Student: The target is D,D-heptose 1,7-bisphosphate phosphatase from Alphaproteobacteria.

Target sequence: MSPAQPTVPAVFLDRDGVLIEDSGYPHREEHLVLIPGAPEAVRRLNALGYLVVIVTNQSGVARGMFSEEQMHRFNDLLVRRLAAKGARIGAVYACPFHADAEDERYRHPDHPDRKPNPGMILRAAADHGIDLSRSYLIGDRQSDLEAARRAGIPGFLFETGNLDAFVRDLIGA

Starting minibinder: MSEKEKKKKIEKALKSFEQILKIFKKNGITPELVSAKLKYINGEEWLEFTFKRKKRIFRMYYPLGQ

Predicted structure:
Amino acid sequence: MSPAQPTVPAVFLDRDGVLIEDSGYPHREEHLVLIPGAPEAVRRLNALGYLVVIVTNQSGVARGMFSEEQMHRFNDLLVRRLAAKGARIGAVYACPFHADAEDERYRHPDHPDRKPNPGMILRAAADHGIDLSRSYLIGDRQSDLEAARRAGIPGFLFETGNLDAFVRDLIGA
Amino acid sequence: MSEKEKKKKIEKALKSFEQILKIFKKNGITPELVSAKLKYINGEEWLEFTFKRKKRIFRMYYPLGQ
């Protein structure tokens, strides 16, 4: 039995520092502050035919700062806020593990999903039929870029400014 | 890091950059390569690729020390 050939181009986005401001472990509604241009960037990627996938380390769960359910509710809120602006997130992958977790359920010395490991990217590709040879990652940290490199896709560093201007100039018309 | 190890990591980073160019070409994008430089960030070595598209500068960093 042969798997279907991957046909879907994707853009993988970090959450904190790319889609929302990084306020240090954002997990409550008041922490959700969109980066300028984030909805417009996602809409542009949607219009170009990319599946937009969030890949995010969430060690706040491992550190006991919020529950895995709180993490999911916050990610759902982000997805809904973007959807209300016409911006479609196709999937969310989050890693709640950390080597230093107090809770043994989330303690892992080097979890395959925790960036710089590429596990979330590779799992998303398997789950959604993603063609990695037509896919990119945009992150704000070196661990994002290394995860992309290990997954065999280009990773681009977003530092500051308007995310839509960045995406338009990188891959748009 | 030994000179041999450094050369091997640079070759890997150049191969990754070539992969990036193929992906751009596959999407109809032809950015202009401006420079490739060795950079030190917080005491770690990085290979910095700078390219230009539509008057915007883009940078990609590949760690050599990890």

Tutor: All structures and outcomes here are computed predictions, untested by experiment.

Student: What does Met60Lys + Tyr61Leu + Tyr62Asp + Pro63Asn do to the binder?

Tutor: Predicted binding is weaker, so the starting sequence remains the working design. These substitutions sit in the binder's third strand. Neither version has a reliable placement on the target, so the comparison is uncertain and contacts cannot explain it.

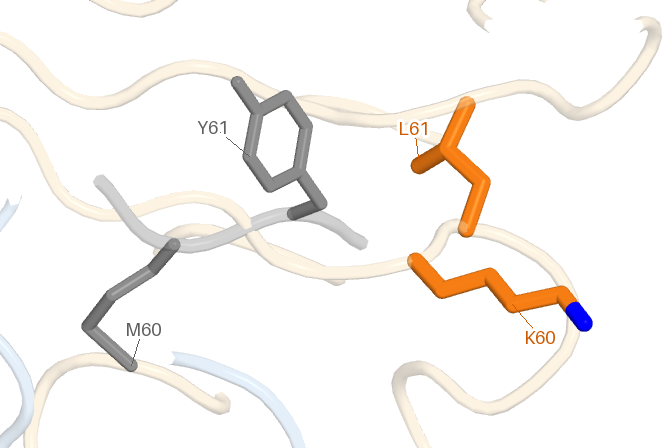
Met60Lys and Tyr61Leu, with the old binder overlaid on the new pose, old side chains gray and new ones orange; target residues, blue when shown, are too distant to appear. In every panel, a dashed line is a polar contact in that particular model; the discussion ignores those that don't recur across predictions.

Student: What about Phe24Met?

Tutor: It is predicted to stabilize the complex and becomes the working design. The binder now has a defined placement, with Met24 in its helix resting against the target's Pro154 and Phe156. A flexible methionine may fit this nonpolar patch more easily than a rigid ring.

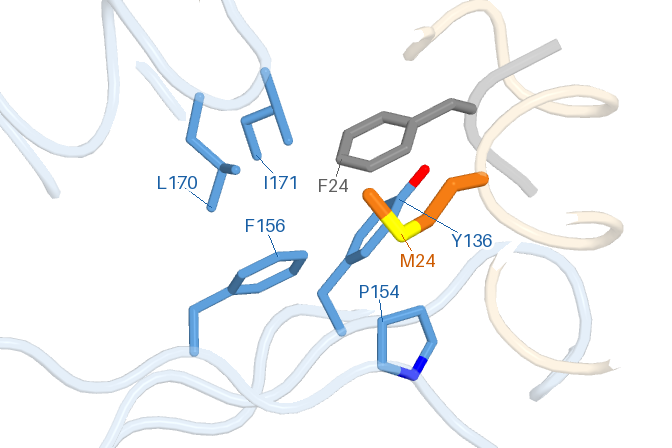
Phe24Met with target residues Tyr136, Pro154, Phe156, Leu170 and Ile171.

Student: How does Lys54Arg + Phe58Leu fare?

Tutor: Predicted affinity is much lower, and the candidate is dropped. In the working design, loop residue Lys54 hydrogen-bonds to the target's backbone at Gly172 and Ala173, while third-strand Phe58 lies against the target's Phe156, Phe166, Asp169 and Leu170. The candidate cannot be placed reliably. Leucine may underfill that largely hydrophobic site, though the pair does not separate the two effects.

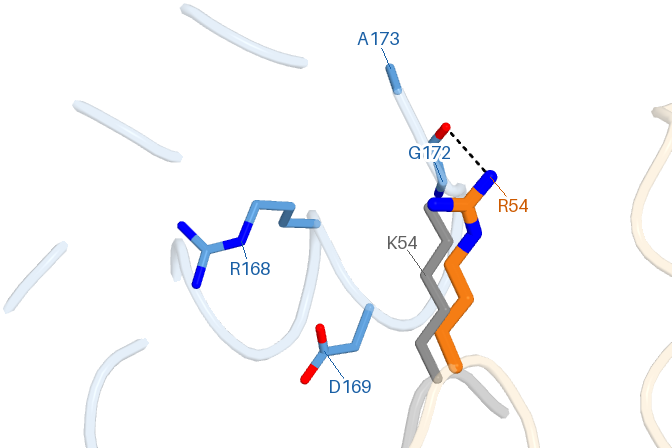
Lys54Arg with target residues Arg168, Asp169, Gly172 and Ala173.

Student: And Ile23Met + Pro63Leu?

Tutor: Predicted binding is much stronger, and both are carried forward. In the helix, Ile23 touches only the target's Pro154, whereas Met23 also reaches Ser133 and Ile153. Leu63 keeps proline's contact with the target's Glu146 and adds a backbone hydrogen bond to it, plausibly because leucine has the amide hydrogen proline lacks. The binder's Trp46 and Phe51 also gain contacts, with the target's Glu146 and Phe156 respectively. Either substitution could be responsible for the gain.

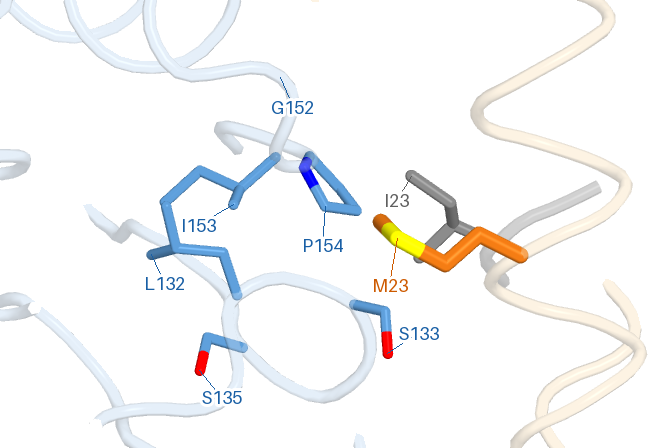
Ile23Met with target residues including Ser133, Ile153 and Pro154.

Student: What happens with Arg53Tyr + Arg56Leu?

Tutor: The pair is predicted to destabilize the complex greatly and is set aside. Arg53, in the second strand, hydrogen-bonds to the target's backbone at Asp169, Leu170 and Gly172; tyrosine merely touches Ala173. Arg56, in the third strand, forms a salt bridge with the target's Asp169; leucine leans on Leu170 instead. The target's chain ends here, and its carbonyls and acidic side chain probably favor positively charged hydrogen-bond donors.

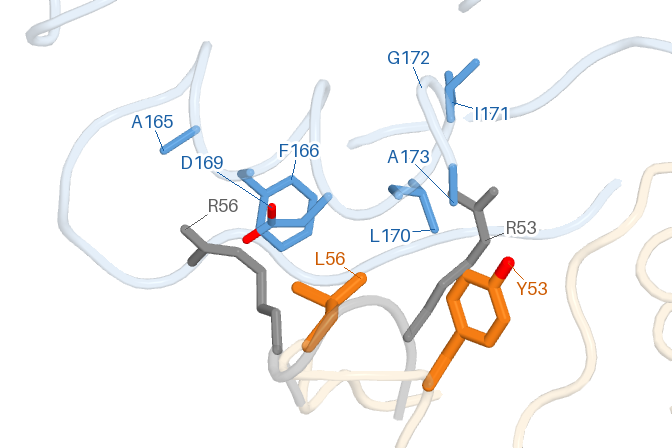
Arg56Leu and Arg53Tyr with target residues including Asp169, Leu170, Gly172 and Ala173.

Student: What does Glu32Lys + Lys54Arg give?

Tutor: Higher predicted affinity, making this the working design. Position 32, in the first strand, has no lasting target contact either way. Arg54 keeps lysine's backbone partners on the target and adds Arg168, although a few contacts elsewhere fade. Its guanidinium group can donate hydrogen bonds in several directions, which may help, but so might the charge reversal at 32. Since Arg54 is acceptable here, Phe58Leu looks the likelier cause of the earlier loss.

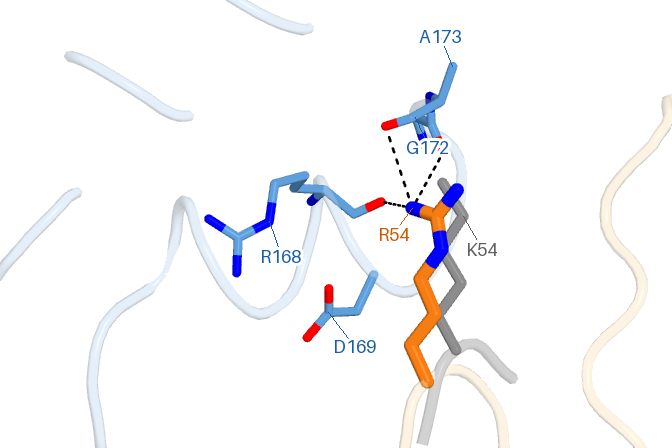
Lys54Arg with target residues Arg168, Asp169, Gly172 and Ala173.

Student: How about Arg53Tyr + Gln66Arg?

Tutor: Predicted binding is far weaker, so neither is kept. Tyr53 rests on the target's Leu170, without arginine's hydrogen bonds to the Asp169 and Leu170 backbone. At the binder's tip, Gln66 only grazes the target's Glu146, Arg149 and Arg150, and arginine finds no lasting partner. Both candidates containing Tyr53 fare badly, which suggests Arg53 matters, though neither changes it alone.

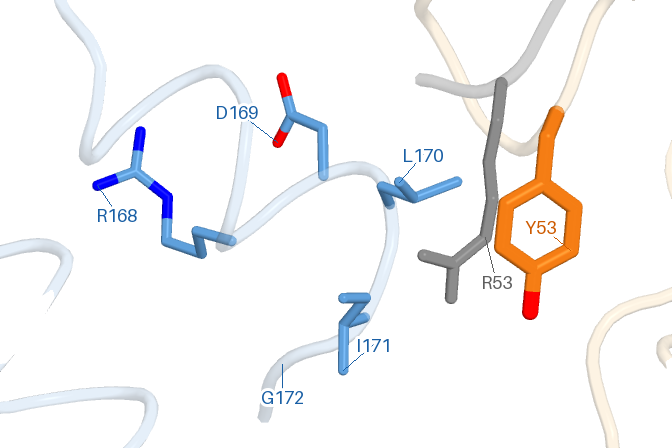
Arg53Tyr with target residues Arg168 through Gly172.

Student: What comes of Met23Ile + Tyr61Lys?

Tutor: This is predicted to destabilize the complex, and the working design stands. Ile23 touches the same target residues as Met23 now does, Ser133 and Pro154. Lys61 retains tyrosine's contacts with the target's Gln142 and Leu145 but loses Leu157. A charged chain may cover this partly nonpolar surface less well than a ring, although the binder's Arg53 and Arg54 also lose some hydrogen bonding.

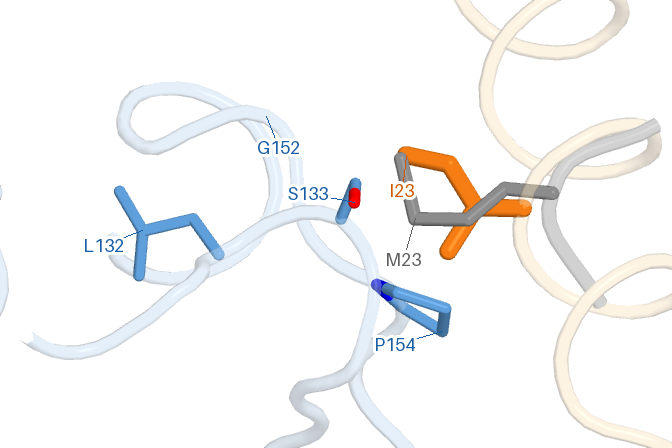
Met23Ile with target residues Leu132, Ser133, Gly152 and Pro154.

Student: And Ser16Asp + Ile29Met + Met60Thr + Tyr61Phe?

Tutor: Predicted affinity is higher, and all four enter the working design. In the helix, Ser16 only brushes the target's Arg149, while Asp16 forms a salt bridge with it. Loop residue Met29 keeps the target's Tyr136 and trades Ile171 for Leu170. Thr60 exchanges methionine's contacts with the target's Pro154 and Phe156 for a hydrogen bond to the Gly155 backbone.

Phe61 stays against the target's Gln142 and Leu145 but loses Leu157, so that contact seems dispensable. The binder's Asn27 also gains a hydrogen bond to the target's Tyr136. The new polar pairings may explain the gain, but no single substitution can take the credit.

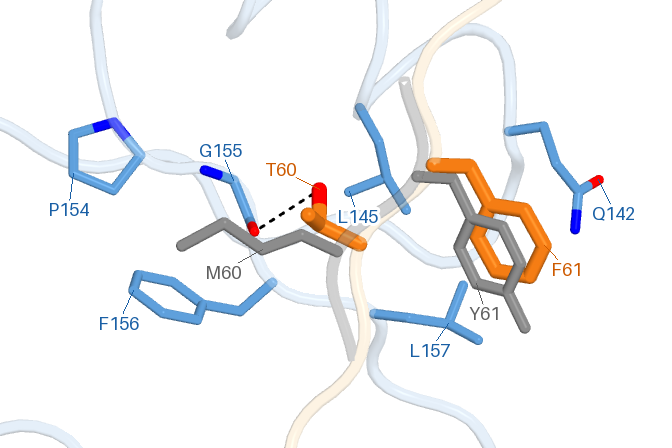
Tyr61Phe and Met60Thr with target residues including Gln142, Leu145, Gly155 and Phe156.

Student: What does Met24Phe do in this setting?

Tutor: Predicted binding is weaker, so Met24 stays. The ring keeps the target's Pro154 and Phe156 and even adds Tyr136. However, the binder's neighboring Met23, Asn27 and Met29 lose contact with the target's Ile153, Arg134 and Leu170, respectively. The bulkier side chain may push its neighbors out of place, consistent with the earlier preference for methionine.

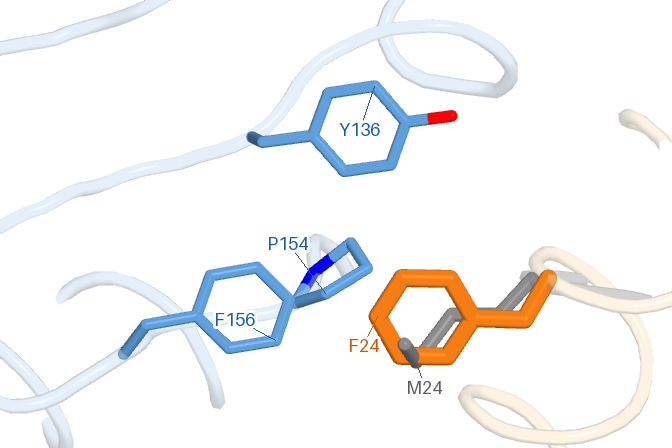
Met24Phe with target residues Tyr136, Pro154 and Phe156.

Student: What about Arg56His + Phe58Tyr + Tyr62Lys + Leu63His?

Tutor: The predicted destabilization is large, and the candidate is discarded. With these third-strand substitutions, the binder has no dependable placement. Histidine is poorly suited to replace Arg56's salt bridge with the target's Asp169, and Tyr58 brings a hydroxyl to a mostly nonpolar site. Lys62 could also repel the target's Arg149, which Tyr62 lies against, and His63 replaces a residue touching its Glu146. Any of these might contribute.

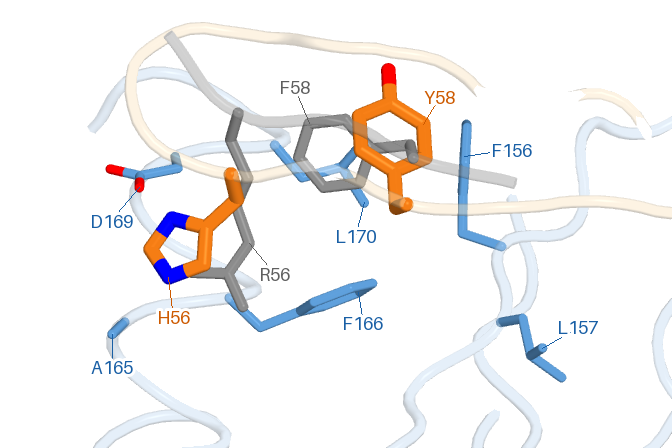
Phe58Tyr and Arg56His with target residues including Phe156, Phe166, Asp169 and Leu170.

Student: And Arg59Lys?

Tutor: Predicted affinity is essentially unchanged, and the working design keeps Arg59. Lysine preserves the third strand's backbone-to-backbone hydrogen bond with the target's Leu157, but loses the side-chain contact there and the salt bridge to Glu159. That suggests the backbone pairing matters more than this charge pair.

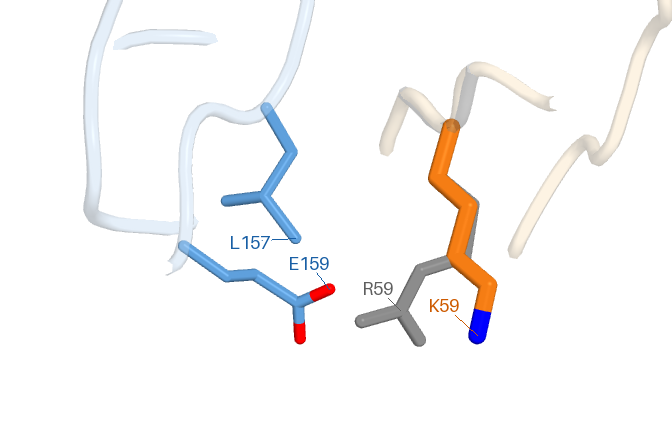
Arg59Lys with target residues Leu157 and Glu159.

Student: How does Met23Ser + Met29Val + Arg56Lys + Leu63Tyr turn out?

Tutor: Predicted binding is much weaker, and none is retained. The shorter Ser23 and Val29 lose steady contact with the target. Lys56 keeps the salt bridge to the target's Asp169 but no longer touches Phe166, while Tyr63 keeps the hydrogen bond to its Glu146 but not to Arg149. The binder's Asp16 salt bridge also disappears, and Ile20 and Met24 lose contacts. A loosened grip along the helix is a plausible cause.

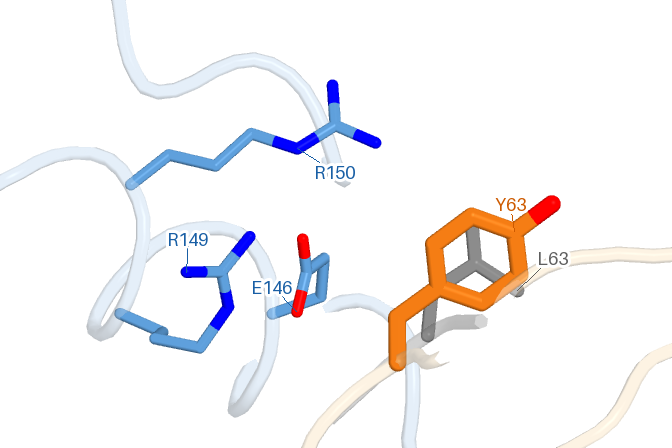
Leu63Tyr with target residues Glu146, Arg149 and Arg150.

Student: What is the effect of Trp46Tyr + Thr60Met?

Tutor: Predicted affinity is lower, so Trp46 and Thr60 remain. In the second strand, tryptophan spans the target's Gln142 and Glu146, whereas the smaller tyrosine reaches only Gln142. Met60 regains the target's Pro154 and Phe156 but gives up the Gly155 hydrogen bond. The binder's Phe51 and Phe58 both lose contact with Phe156, so methionine may crowd them, though the smaller ring at 46 could matter too.

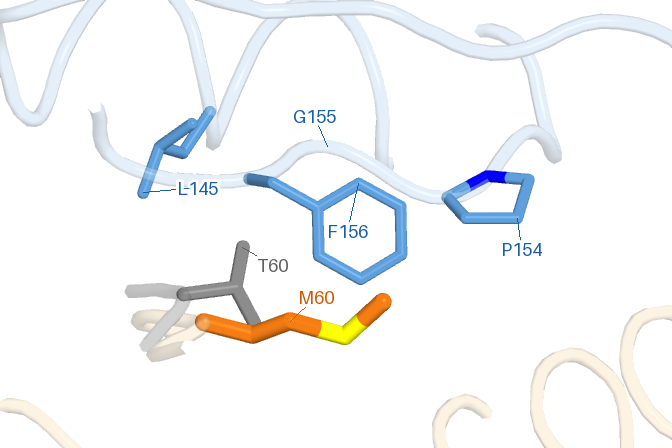
Thr60Met with target residues Leu145, Pro154, Gly155 and Phe156.

Student: What about Arg54Phe + Phe58Trp?

Tutor: They are predicted to destabilize the complex and are not adopted. Phe54 lies against the target's Gly172 and Ala173 but cannot make arginine's hydrogen bond to Gly172. Trp58 touches the same target residues as phenylalanine, so its extra bulk finds no new partner. The binder's Asn27 also loses its hydrogen bond to the target's Tyr136. Either lost bonding or crowding could be responsible.

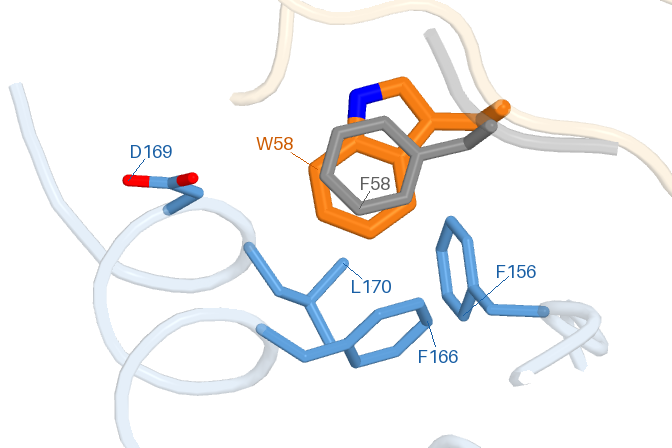
Phe58Trp with target residues Phe156, Phe166, Asp169 and Leu170.

Student: And Ile20Leu + Arg54Tyr?

Tutor: The working design stays, because predicted binding is weaker. In the helix, Ile20 meets the target's Ile153 and Pro154, while leucine, branched differently, meets only Pro154. Tyr54 just skims the target's Asp169 and Gly172, without the backbone hydrogen bond. Rings seem less suited to position 54 than arginine, though both were paired with another substitution.

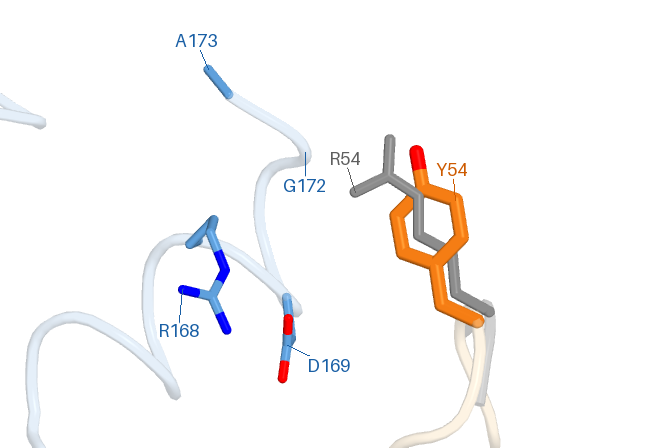
Arg54Tyr with target residues Arg168, Asp169, Gly172 and Ala173.

Student: What does Leu14Lys do?

Tutor: Predicted affinity is about the same, and Leu14 stays. This helix position makes no lasting target contact with either side chain. The binder's Arg54 loses its contacts with the target's Gly172 and Ala173, and Met23 loses Ile153, without evident cost. Such individual contacts therefore deserve cautious interpretation.

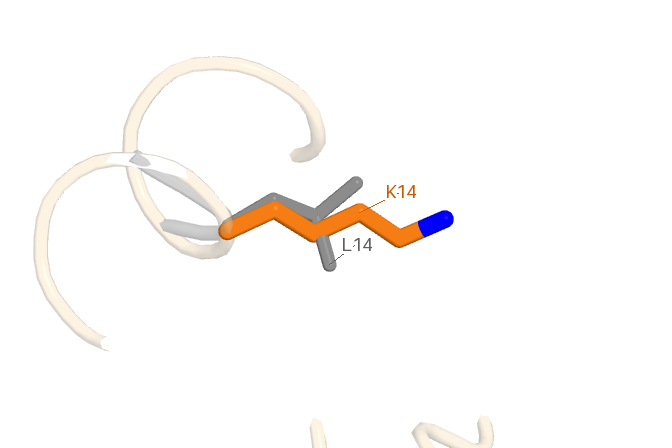
Leu14Lys, with no target residue near enough to be shown.

Student: Which design is best overall?

Tutor: The one carrying Ser16Asp + Ile23Met + Phe24Met + Ile29Met + Glu32Lys + Lys54Arg + Met60Thr + Tyr61Phe + Pro63Leu. Its predicted binding is much stronger than the starting binder's, and its interface is modelled with confidence.

Final sequence: MSEKEKKKKIEKALKDFEQILKMMKKNGMTPKLVSAKLKYINGEEWLEFTFKRRKRIFRTFYLLGQ

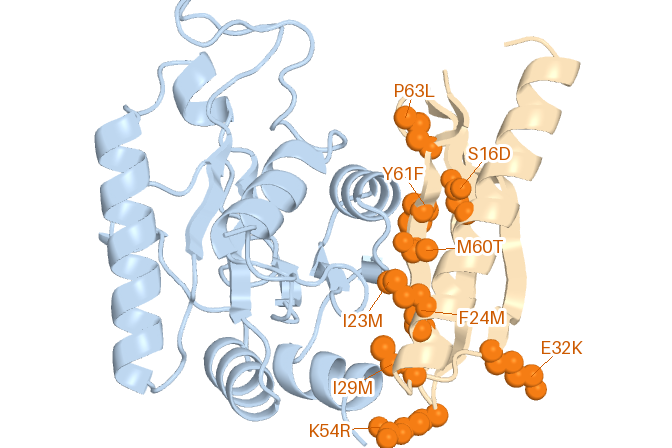
The final complex, with the target pale blue, the binder pale orange and side chains that differ from the start as orange spheres.

Student: So what does this target want from a binder?

Tutor: The predictions favor a well-fitted hydrophobic center. The binder's Ile20, Met23, Met24 and Met29 cover the target's Ile153, Pro154, Phe156 and Tyr136 between them, while Phe58 sits among Phe156, Phe166 and Leu170. Methionine over phenylalanine at 24 is the best-isolated preference; most others are inferred from combined substitutions.

Along the third strand, they favor backbone pairing at 59, a small hydroxyl side chain at 60 for the target's Gly155, and a backbone amide at 63 for its Glu146. Aromatic rings at 46 and 61 cover the target's Gln142 region. At the edges, they favor arginines at 53, 54 and 56 for the target's Asp169 and nearby backbone, and aspartate at 16 facing its Arg149.

The predictions argue against shortening the side chains at 23 and 29, replacing Phe58, or exchanging those edge arginines for aromatic or nonpolar residues. Lysine at 14 or 59 makes little predicted difference.